Shaping a nanobody against adenylosuccinate lyase

The target, adenylosuccinate lyase from Rhodobacterales (possibly one domain of it): MFMRKMAQSTELTHGMAQRLGYDLAEATQRNPEGQAIAFRAAVMRCTQCRQQEDCKQLQACNDRLDQAPDYCRNTWL

The starting nanobody: QVQLQESGGGLVQAGGSLRLSCTTSGFTFSIDTVSWFRQAPGEEREFVGAIALLIDYTDYADSVKGRFTISRDNAKNTFYLQMNSLKTEDTAVYYCAAFSVDITLSGNPIAYNYWGQGTQVTVSS

Predicted starting complex, target first:
């Protein structure tokens, strides 16, 4: 379902940023409009990912990651 | 206030074409994602297609792929659904929807979801 895909993609994108140690609050405060555009683009790229369930499981098992998985369509913000 | 308005619906013969418009107004930010849905009487609302401008991406339901095309007029806040080779099973009320996400100053995502009122498309045999 398209709407459910959008919601999951938002959650995975946000969760990956947290696990990679990317400070979304600081980045957004520095450049609110630019970060909003970058975040939306990242979410849209995530909707095209064929391994969202693997990503979800990876995030459930790890509070921190040194890098995004090889299948992630984001090179990250 | 924030509104999406569909137009261009009507009666068309099978095999014909029709172009629907979705005009956006009242938004304080650029709309970068628009989706089209349709609903036939007694049916659940069905996904037709979507465009995501920031990544140059379109997607379509299998039932309309190759026949329908989503586009945007850069000079206007208007999105289009071009419907070709229409079939009687395409008869429905067609809705446009704007879905977007934002990131707050606290680093938290927030979602936007706006719907139009719908426009009737009737395909006769």
């Amino acid at each position: 379902m398209f709407m459910r895909k959008m919601a999951q993609s938002t959650e995975l994108t946000h969760g990956m940023a947290q696990r990679l140690g990317y400070d979304l609050a600081e980045a957004t405060q520095r450049n609110p409009e630019g970060q909003a555009i970058a975040f939306r683009a990242a979410v849209m790229r995530c909707t095209q990912c064929r391994q969202q369930e693997d990503c979800k499981q990876l995030q459930a098992c790890n509070d921190r990651l040194d890098q995004a998985p090889d299948y992630c369509r984001n090179t990250w913000l | 206030q924030v509104q999406l308005q569909e137009s261009g619906g009507g009666l068309v013969q099978a095999g014909g074409s029709l172009r629907l418009s979705c005009t956006t107004s009242g938004f304080t930010f650029s709309i970068d994602t628009v989706s089209w849905f349709r609903q036939a009487p007694g049916e659940e609302r069905e996904f037709v297609g979507a465009i995501a401008l920031l990544i140059d991406y379109t997607d379509y339901a299998d039932s309309v792929k190759g026949r329908f095309t989503i586009s945007r007029d850069n000079a206007k806040n208007t999105f289009y659904l071009q419907m070709n080779s229409l079939k009687t099973e395409d008869t429905a009320v067609y809705y446009c929807a704007a879905f977007s996400v934002d990131i707050t100053l606290s680093g938290n995502p927030i979602a936007y979801n706006y719907w139009g009122q719908g426009t009737q498309v009737t395909v006769s045999s």

The site is helical. Target Phe2, Met3, Met6 and Met44 offer nonpolar surface to the binder's framework and its CDR2 and CDR3 loops, while target Arg40 forms a salt bridge with binder Asp32 in CDR1. CDR3 also reaches target His14, Gln29 and Phe39.

Numbering is sequential along each chain, not by an antibody scheme. Each variant changes the working design, the best binder so far, and is compared with it. All structures and effects on binding here are computed, not measured in a laboratory.

Q: What do I55L in CDR2 and D102S and I103L in CDR3 do? Binder Ile55 rests on target Ala41, Met44 and Arg45, Asp102 grazes target Ala36, Phe39 and Arg40, and Ile103 meets target Thr28, Gln35 and Phe39.

A: They are predicted to weaken binding and are dropped. Binder Leu55 loses target Ala41, and Leu103 keeps only target Phe39. Leucine branches farther from the backbone than isoleucine and may fit less snugly, though no single change can be blamed.

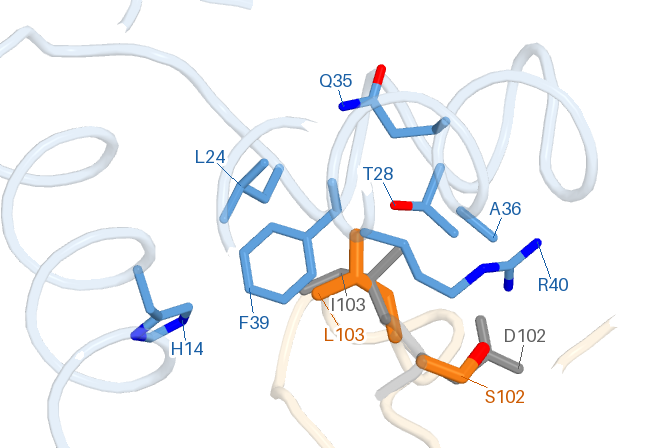
I103L and D102S, with old side chains gray, new ones orange and target residues, including Gln35 and Phe39, blue. Here and below, any dashes link polar atoms that lie close in one sampled model; some don't hold up in repeat predictions, and the text doesn't count them.

Q: Binder Ala52 in CDR2 touches target Met44. How does A52Y fare?

A: This change is predicted to boost binding and enters the working design. Binder Tyr52 reaches target Phe2, Met6, Met44 and Thr47. Its ring probably fills nonpolar space that alanine leaves open, outweighing lost contacts with target Met3.

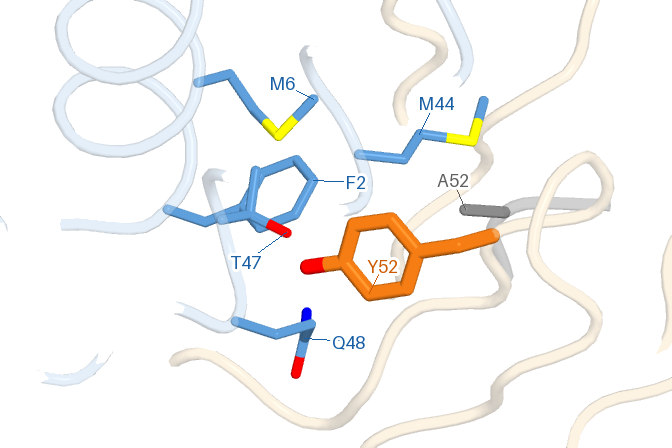
A52Y among target Phe2, Met6, Met44 and Thr47.

Q: What about L53K and I55V in CDR2 with V101D in CDR3? Binder Leu53 skims target Met44, Ile55 lies against target Met44 and Arg45, and Val101 against target Phe39 and Arg40.

A: The variant is far less likely to bind, by the model, and is discarded. It cannot be placed reliably on the target. Burying aspartate's charge beside target Phe39 could be costly, but there are no contacts to confirm this.

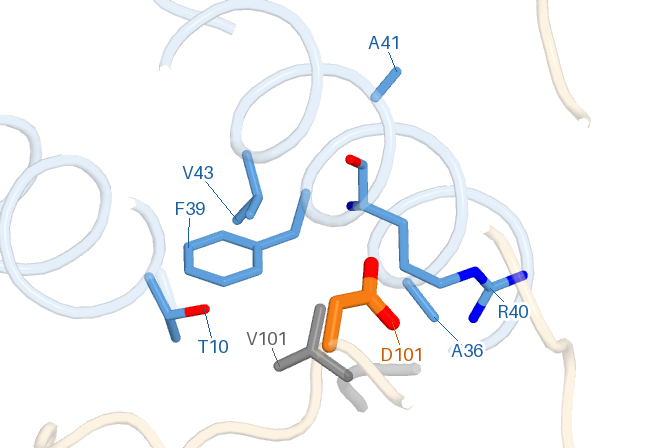
V101D laid onto the working design's pose, near target Phe39, Arg40 and Val43.

Q: Binder Thr33 in CDR1 only brushes target Phe2, Met6 and Met44. What follows from T33V?

A: Expected affinity is about unchanged, so threonine stays. Binder Val33 settles against target Phe2 and Met44, but binder Tyr52 loses those same partners, suggesting that packing is merely redistributed.

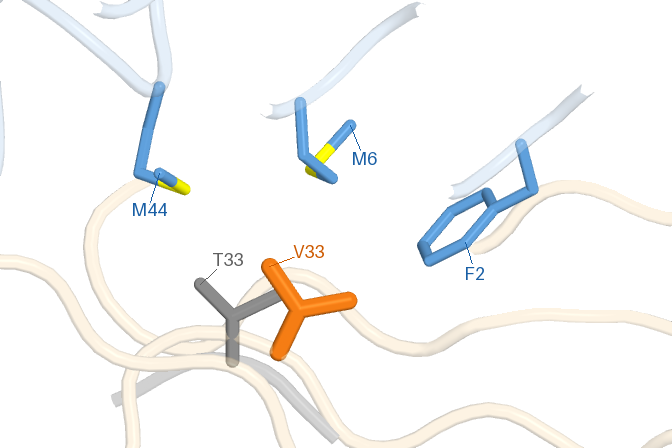
T33V beside target Phe2, Met6 and Met44.

Q: What if T33A is paired with Y52L? Binder Thr33 has those same light contacts, and Tyr52 sits against target Phe2, Met6, Met44 and Thr47.

A: Predicted binding holds roughly level, and the working design stands. Binder Leu52 retains target Phe2 and Met44, which binder Ala33 just grazes. Binder Phe99 gains target Met44 and Val101 gains target Val43, perhaps compensating for the missing ring.

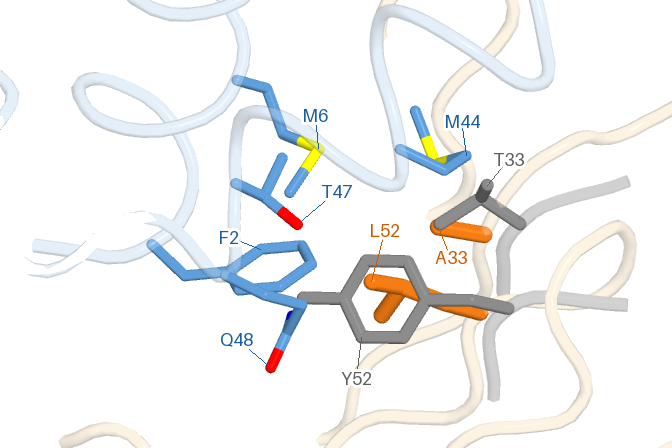
Y52L and T33A with target Phe2, Met6, Met44 and Thr47.

Q: In CDR3, binder Ile103 contacts target Thr28 and Phe39, and the Gly107 backbone hydrogen-bonds to target His14. What comes of I103F and G107A?

A: The pair is expected to reduce affinity sharply and is not kept. The binder shifts, placing its Phe103 on target Arg40 and Ala41 and leaving its Ala107 without a stable partner. Either the bulky ring or the loss of glycine's flexibility could disturb the loop.

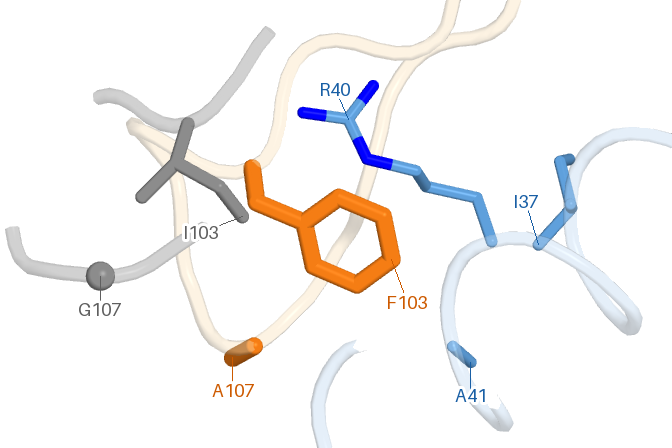
I103F and G107A, with the old binder laid onto the new pose and target Ile37, Arg40 and Ala41 drawn.

Q: How do I55L and Y57L in CDR2 combine with F99W in CDR3? Binder Ile55 touches target Met44 and Arg45, Tyr57 touches target Gln48, and Phe99 touches target Met6.

A: They are predicted to strengthen binding, and all are carried forward. Binder Trp99 spans target Met6, Val43 and Met44, Leu55 meets target Met44 and Gln48, and Leu57 brushes target Gln48. The larger ring covering more nonpolar surface is a plausible cause, although it is not tested alone.

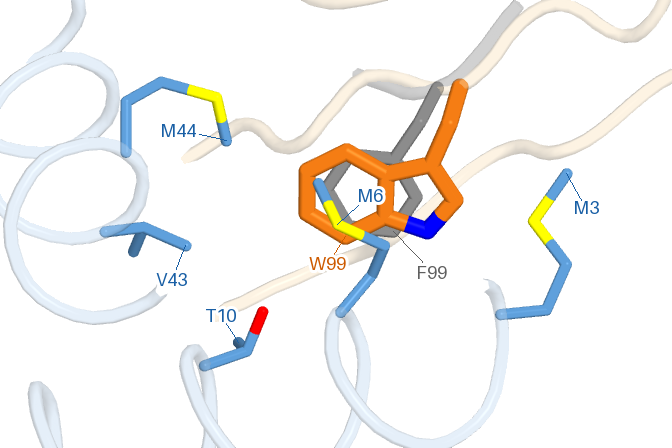
F99W among target Met3, Met6, Val43 and Met44.

Q: Binder Trp99 now covers target Met6, Val43 and Met44, while Asn113, also in CDR3, leans on target Met3. What do W99D and N113V bring?

A: Binding is predicted to diminish greatly, so neither stays. Binder Val113 still meets target Met3, but Asp99 holds only target Met6. A short, charged side chain probably suits this greasy patch poorly.

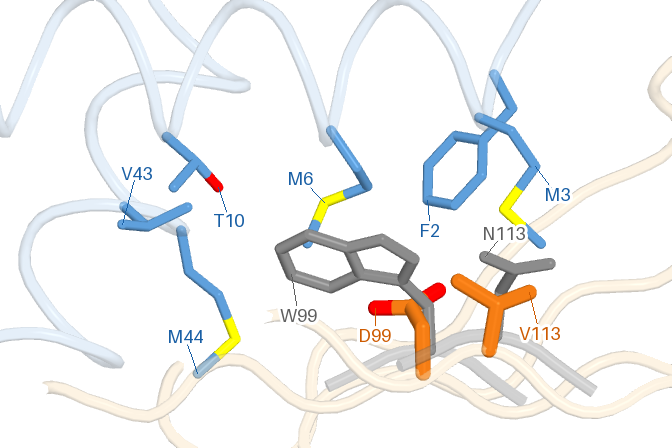
W99D and N113V with target Met3, Met6, Val43 and Met44.

Q: What is the effect of T104E, L105I and N113D in CDR3? Binder Thr104 skims target Thr28, and Asn113 contacts target Met3. Binder Leu105 lies along target Thr28, Gln29 and Pro32, with a backbone hydrogen bond to that glutamine.

A: By the model, the variant is about as likely to bind, and it is not adopted. Binder Ile105 loses target Pro32 but preserves the hydrogen bond. The acidic residues keep their predecessors' contacts, possibly with their charges left in water.

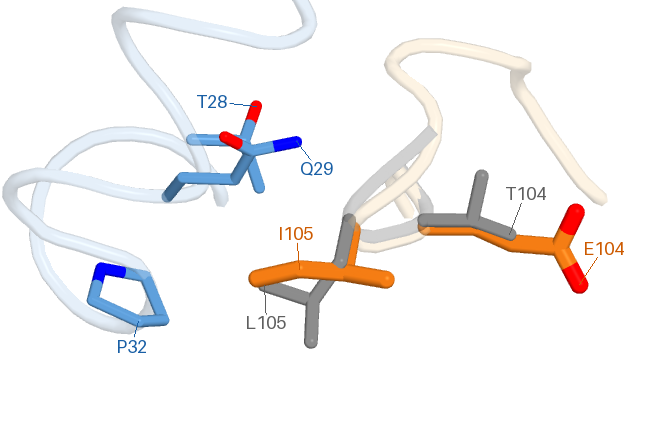
L105I and T104E beside target Thr28, Gln29 and Pro32.

Q: Binder Gly107 bonds through its backbone to target His14. What does G107I do alone?

A: It is predicted to weaken binding severely, and glycine remains. That bond survives, but the binder moves: its Ile103 loses target Gln35, and its Leu105 loses target Thr28 and the bond to target Gln29. The loop seems unable to take this side chain without rearranging.

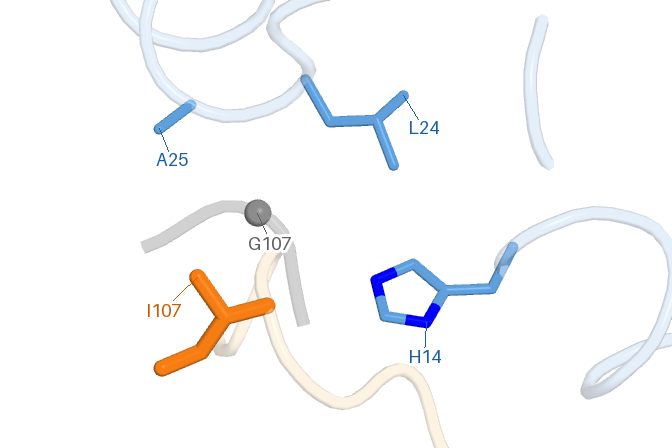
G107I near target His14, Leu24 and Ala25.

Q: In CDR2, binder Leu54 rests on target Arg40, Ala41 and Met44. How does L54W compare?

A: Little difference in affinity is expected, and leucine stays. Binder Trp54 trades target Ala41 for target Ile37, so the extra bulk apparently moves the contact without improving it.

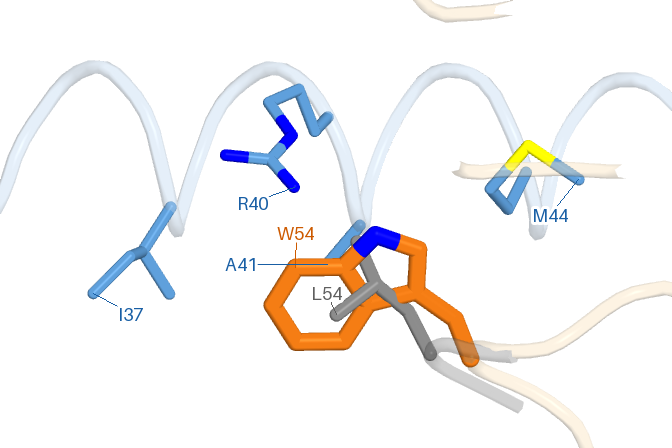
L54W with target Ile37, Arg40, Ala41 and Met44.

Q: What happens with T33V, I103L and N108R? Binder Thr33 now meets target Met44, Ile103 meets target Gln35, Ala36 and Phe39, and Asn108 in CDR3 grazes target His14.

A: This set is expected to reduce affinity and is left behind. Binder Val33 gains target Phe2 as binder Tyr52 loses it, Leu103 loses target Ala36, and binder Arg108 stays peripheral. Since T33V alone is neutral earlier and both I103L variants fall back, Leu103 is a reasonable but unproven suspect.

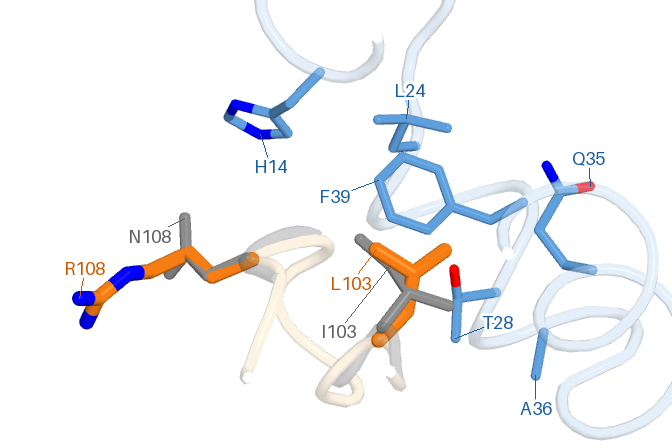
I103L and N108R with target His14, Gln35, Ala36 and Phe39.

Q: And T33M, W99A and L105R? Binder Thr33 touches target Met44, Trp99 covers target Met6, Val43 and Met44, and Leu105 lines target Thr28, Gln29 and Pro32.

A: The model makes binding much less likely, so the working design is unchanged. Binder Met33 reaches target Phe2 and Met6, but Ala99 keeps only target Met6. Binder Arg105 keeps only target Pro32, and its backbone bond is gone. Losing grip at separate points along CDR3 probably contributes.

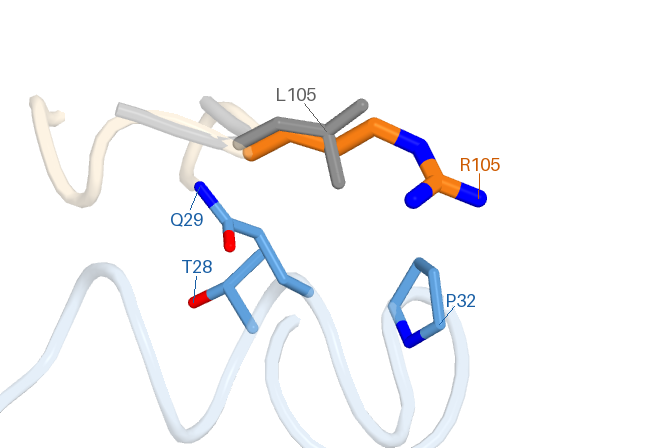
L105R beside target Thr28, Gln29 and Pro32.

Q: Binder Leu54 contacts target Arg40, Ala41 and Met44, and Asn113 contacts target Met3. Where do L54I and N113D lead?

A: Together they are expected to enhance affinity, and both join the working design. Binder Ile54 keeps the same partners, Asp113 eases away from target Met3, and binder Thr33 gains target Phe2. These small differences do not clearly explain the gain.

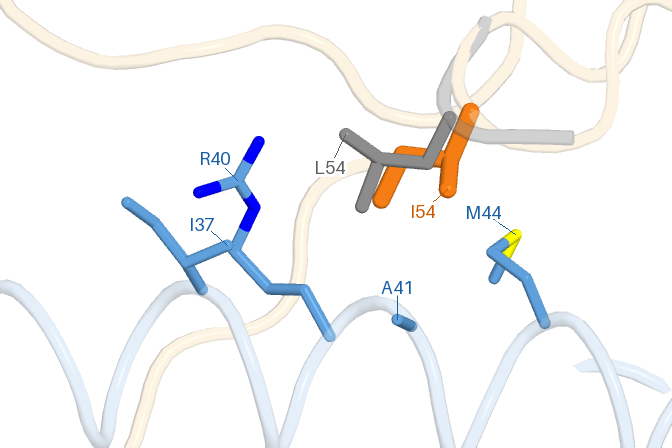
L54I with target Ile37, Arg40, Ala41 and Met44.

Q: In CDR3, binder Ser106 lightly touches target Ala25, as Asp113 does target Met3. What results from S106F and D113N?

A: The changes are predicted to diminish binding steeply and are set aside. Binder Phe106 still only grazes target Ala25, binder Asn113 has no lasting contact, and binder Thr33 loses target Met44. The contacts leave so large a drop unexplained.

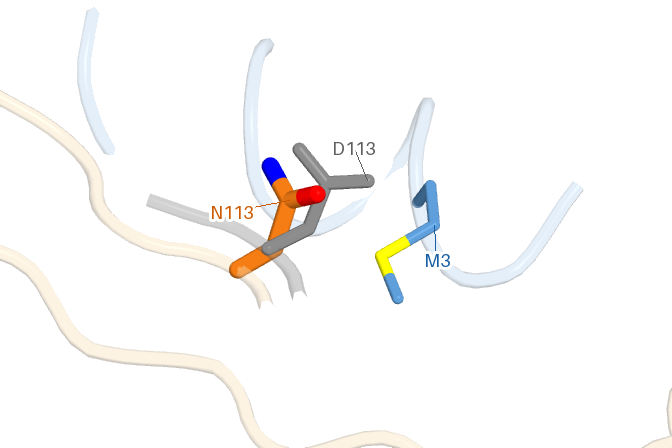
D113N near target Met3.

Q: What do T33I, T104L and G107T do? Binder Thr33 lies against target Phe2 and Met44, Thr104 skims target Thr28, and Gly107 bonds to target His14.

A: Much weaker binding is predicted, and the variant is dropped. No dependable bound arrangement emerges. Replacing glycine is the likeliest cause, given the other variants at binder position 107, but the accompanying changes may contribute.

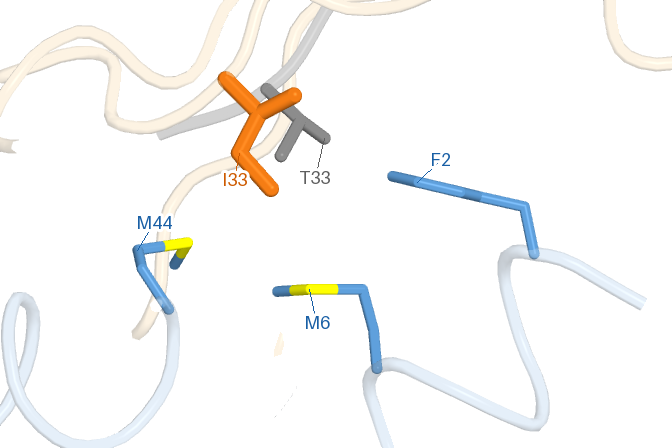
T33I with target Phe2, Met6 and Met44.

The best design overall carries A52Y, L54I, I55L, Y57L, F99W and N113D. Its interface is modelled with confidence, and it is predicted to bind far better than the start.

Its sequence: QVQLQESGGGLVQAGGSLRLSCTTSGFTFSIDTVSWFRQAPGEEREFVGAIYLILDLTDYADSVKGRFTISRDNAKNTFYLQMNSLKTEDTAVYYCAAWSVDITLSGNPIAYDYWGQGTQVTVSS

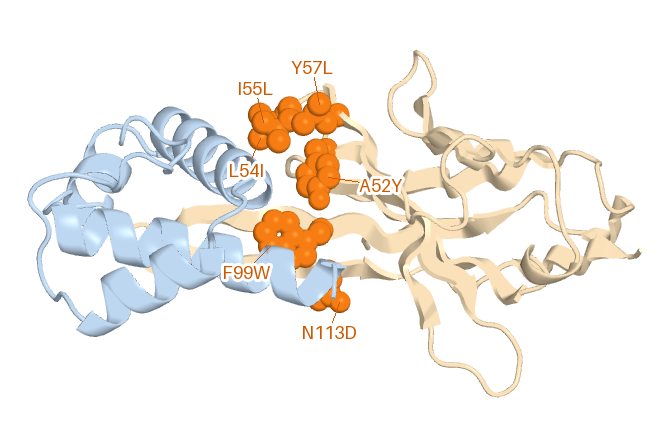
The final complex, with the target pale blue, the binder pale orange and side chains that differ from the start as orange spheres.

The predictions favor a binder that covers target Phe2, Met3, Met6, Val43 and Met44 with large nonpolar side chains. Binder Tyr52 is the only gain shown in isolation, although leucine there is tolerated alongside T33A. Binder Trp99 arrives with other changes, and variants with alanine or aspartate there fare much worse. Nearby, the favored binder has aliphatic residues at 54, 55 and 101, and its Asp32 keeps the salt bridge to target Arg40. Any benefit from binder Asp113 is uncertain.

Along CDR3, the predictions favor Ile103 against target Phe39, leucine or isoleucine at 105 with its backbone bonded to target Gln29, and Gly107 beside target His14, which binder Pro109 also contacts. They argue most clearly against replacing Gly107 and, from combined changes only, against charge at binder positions 99 and 101, arginine at 105, leucine or phenylalanine at 103 and phenylalanine at 106.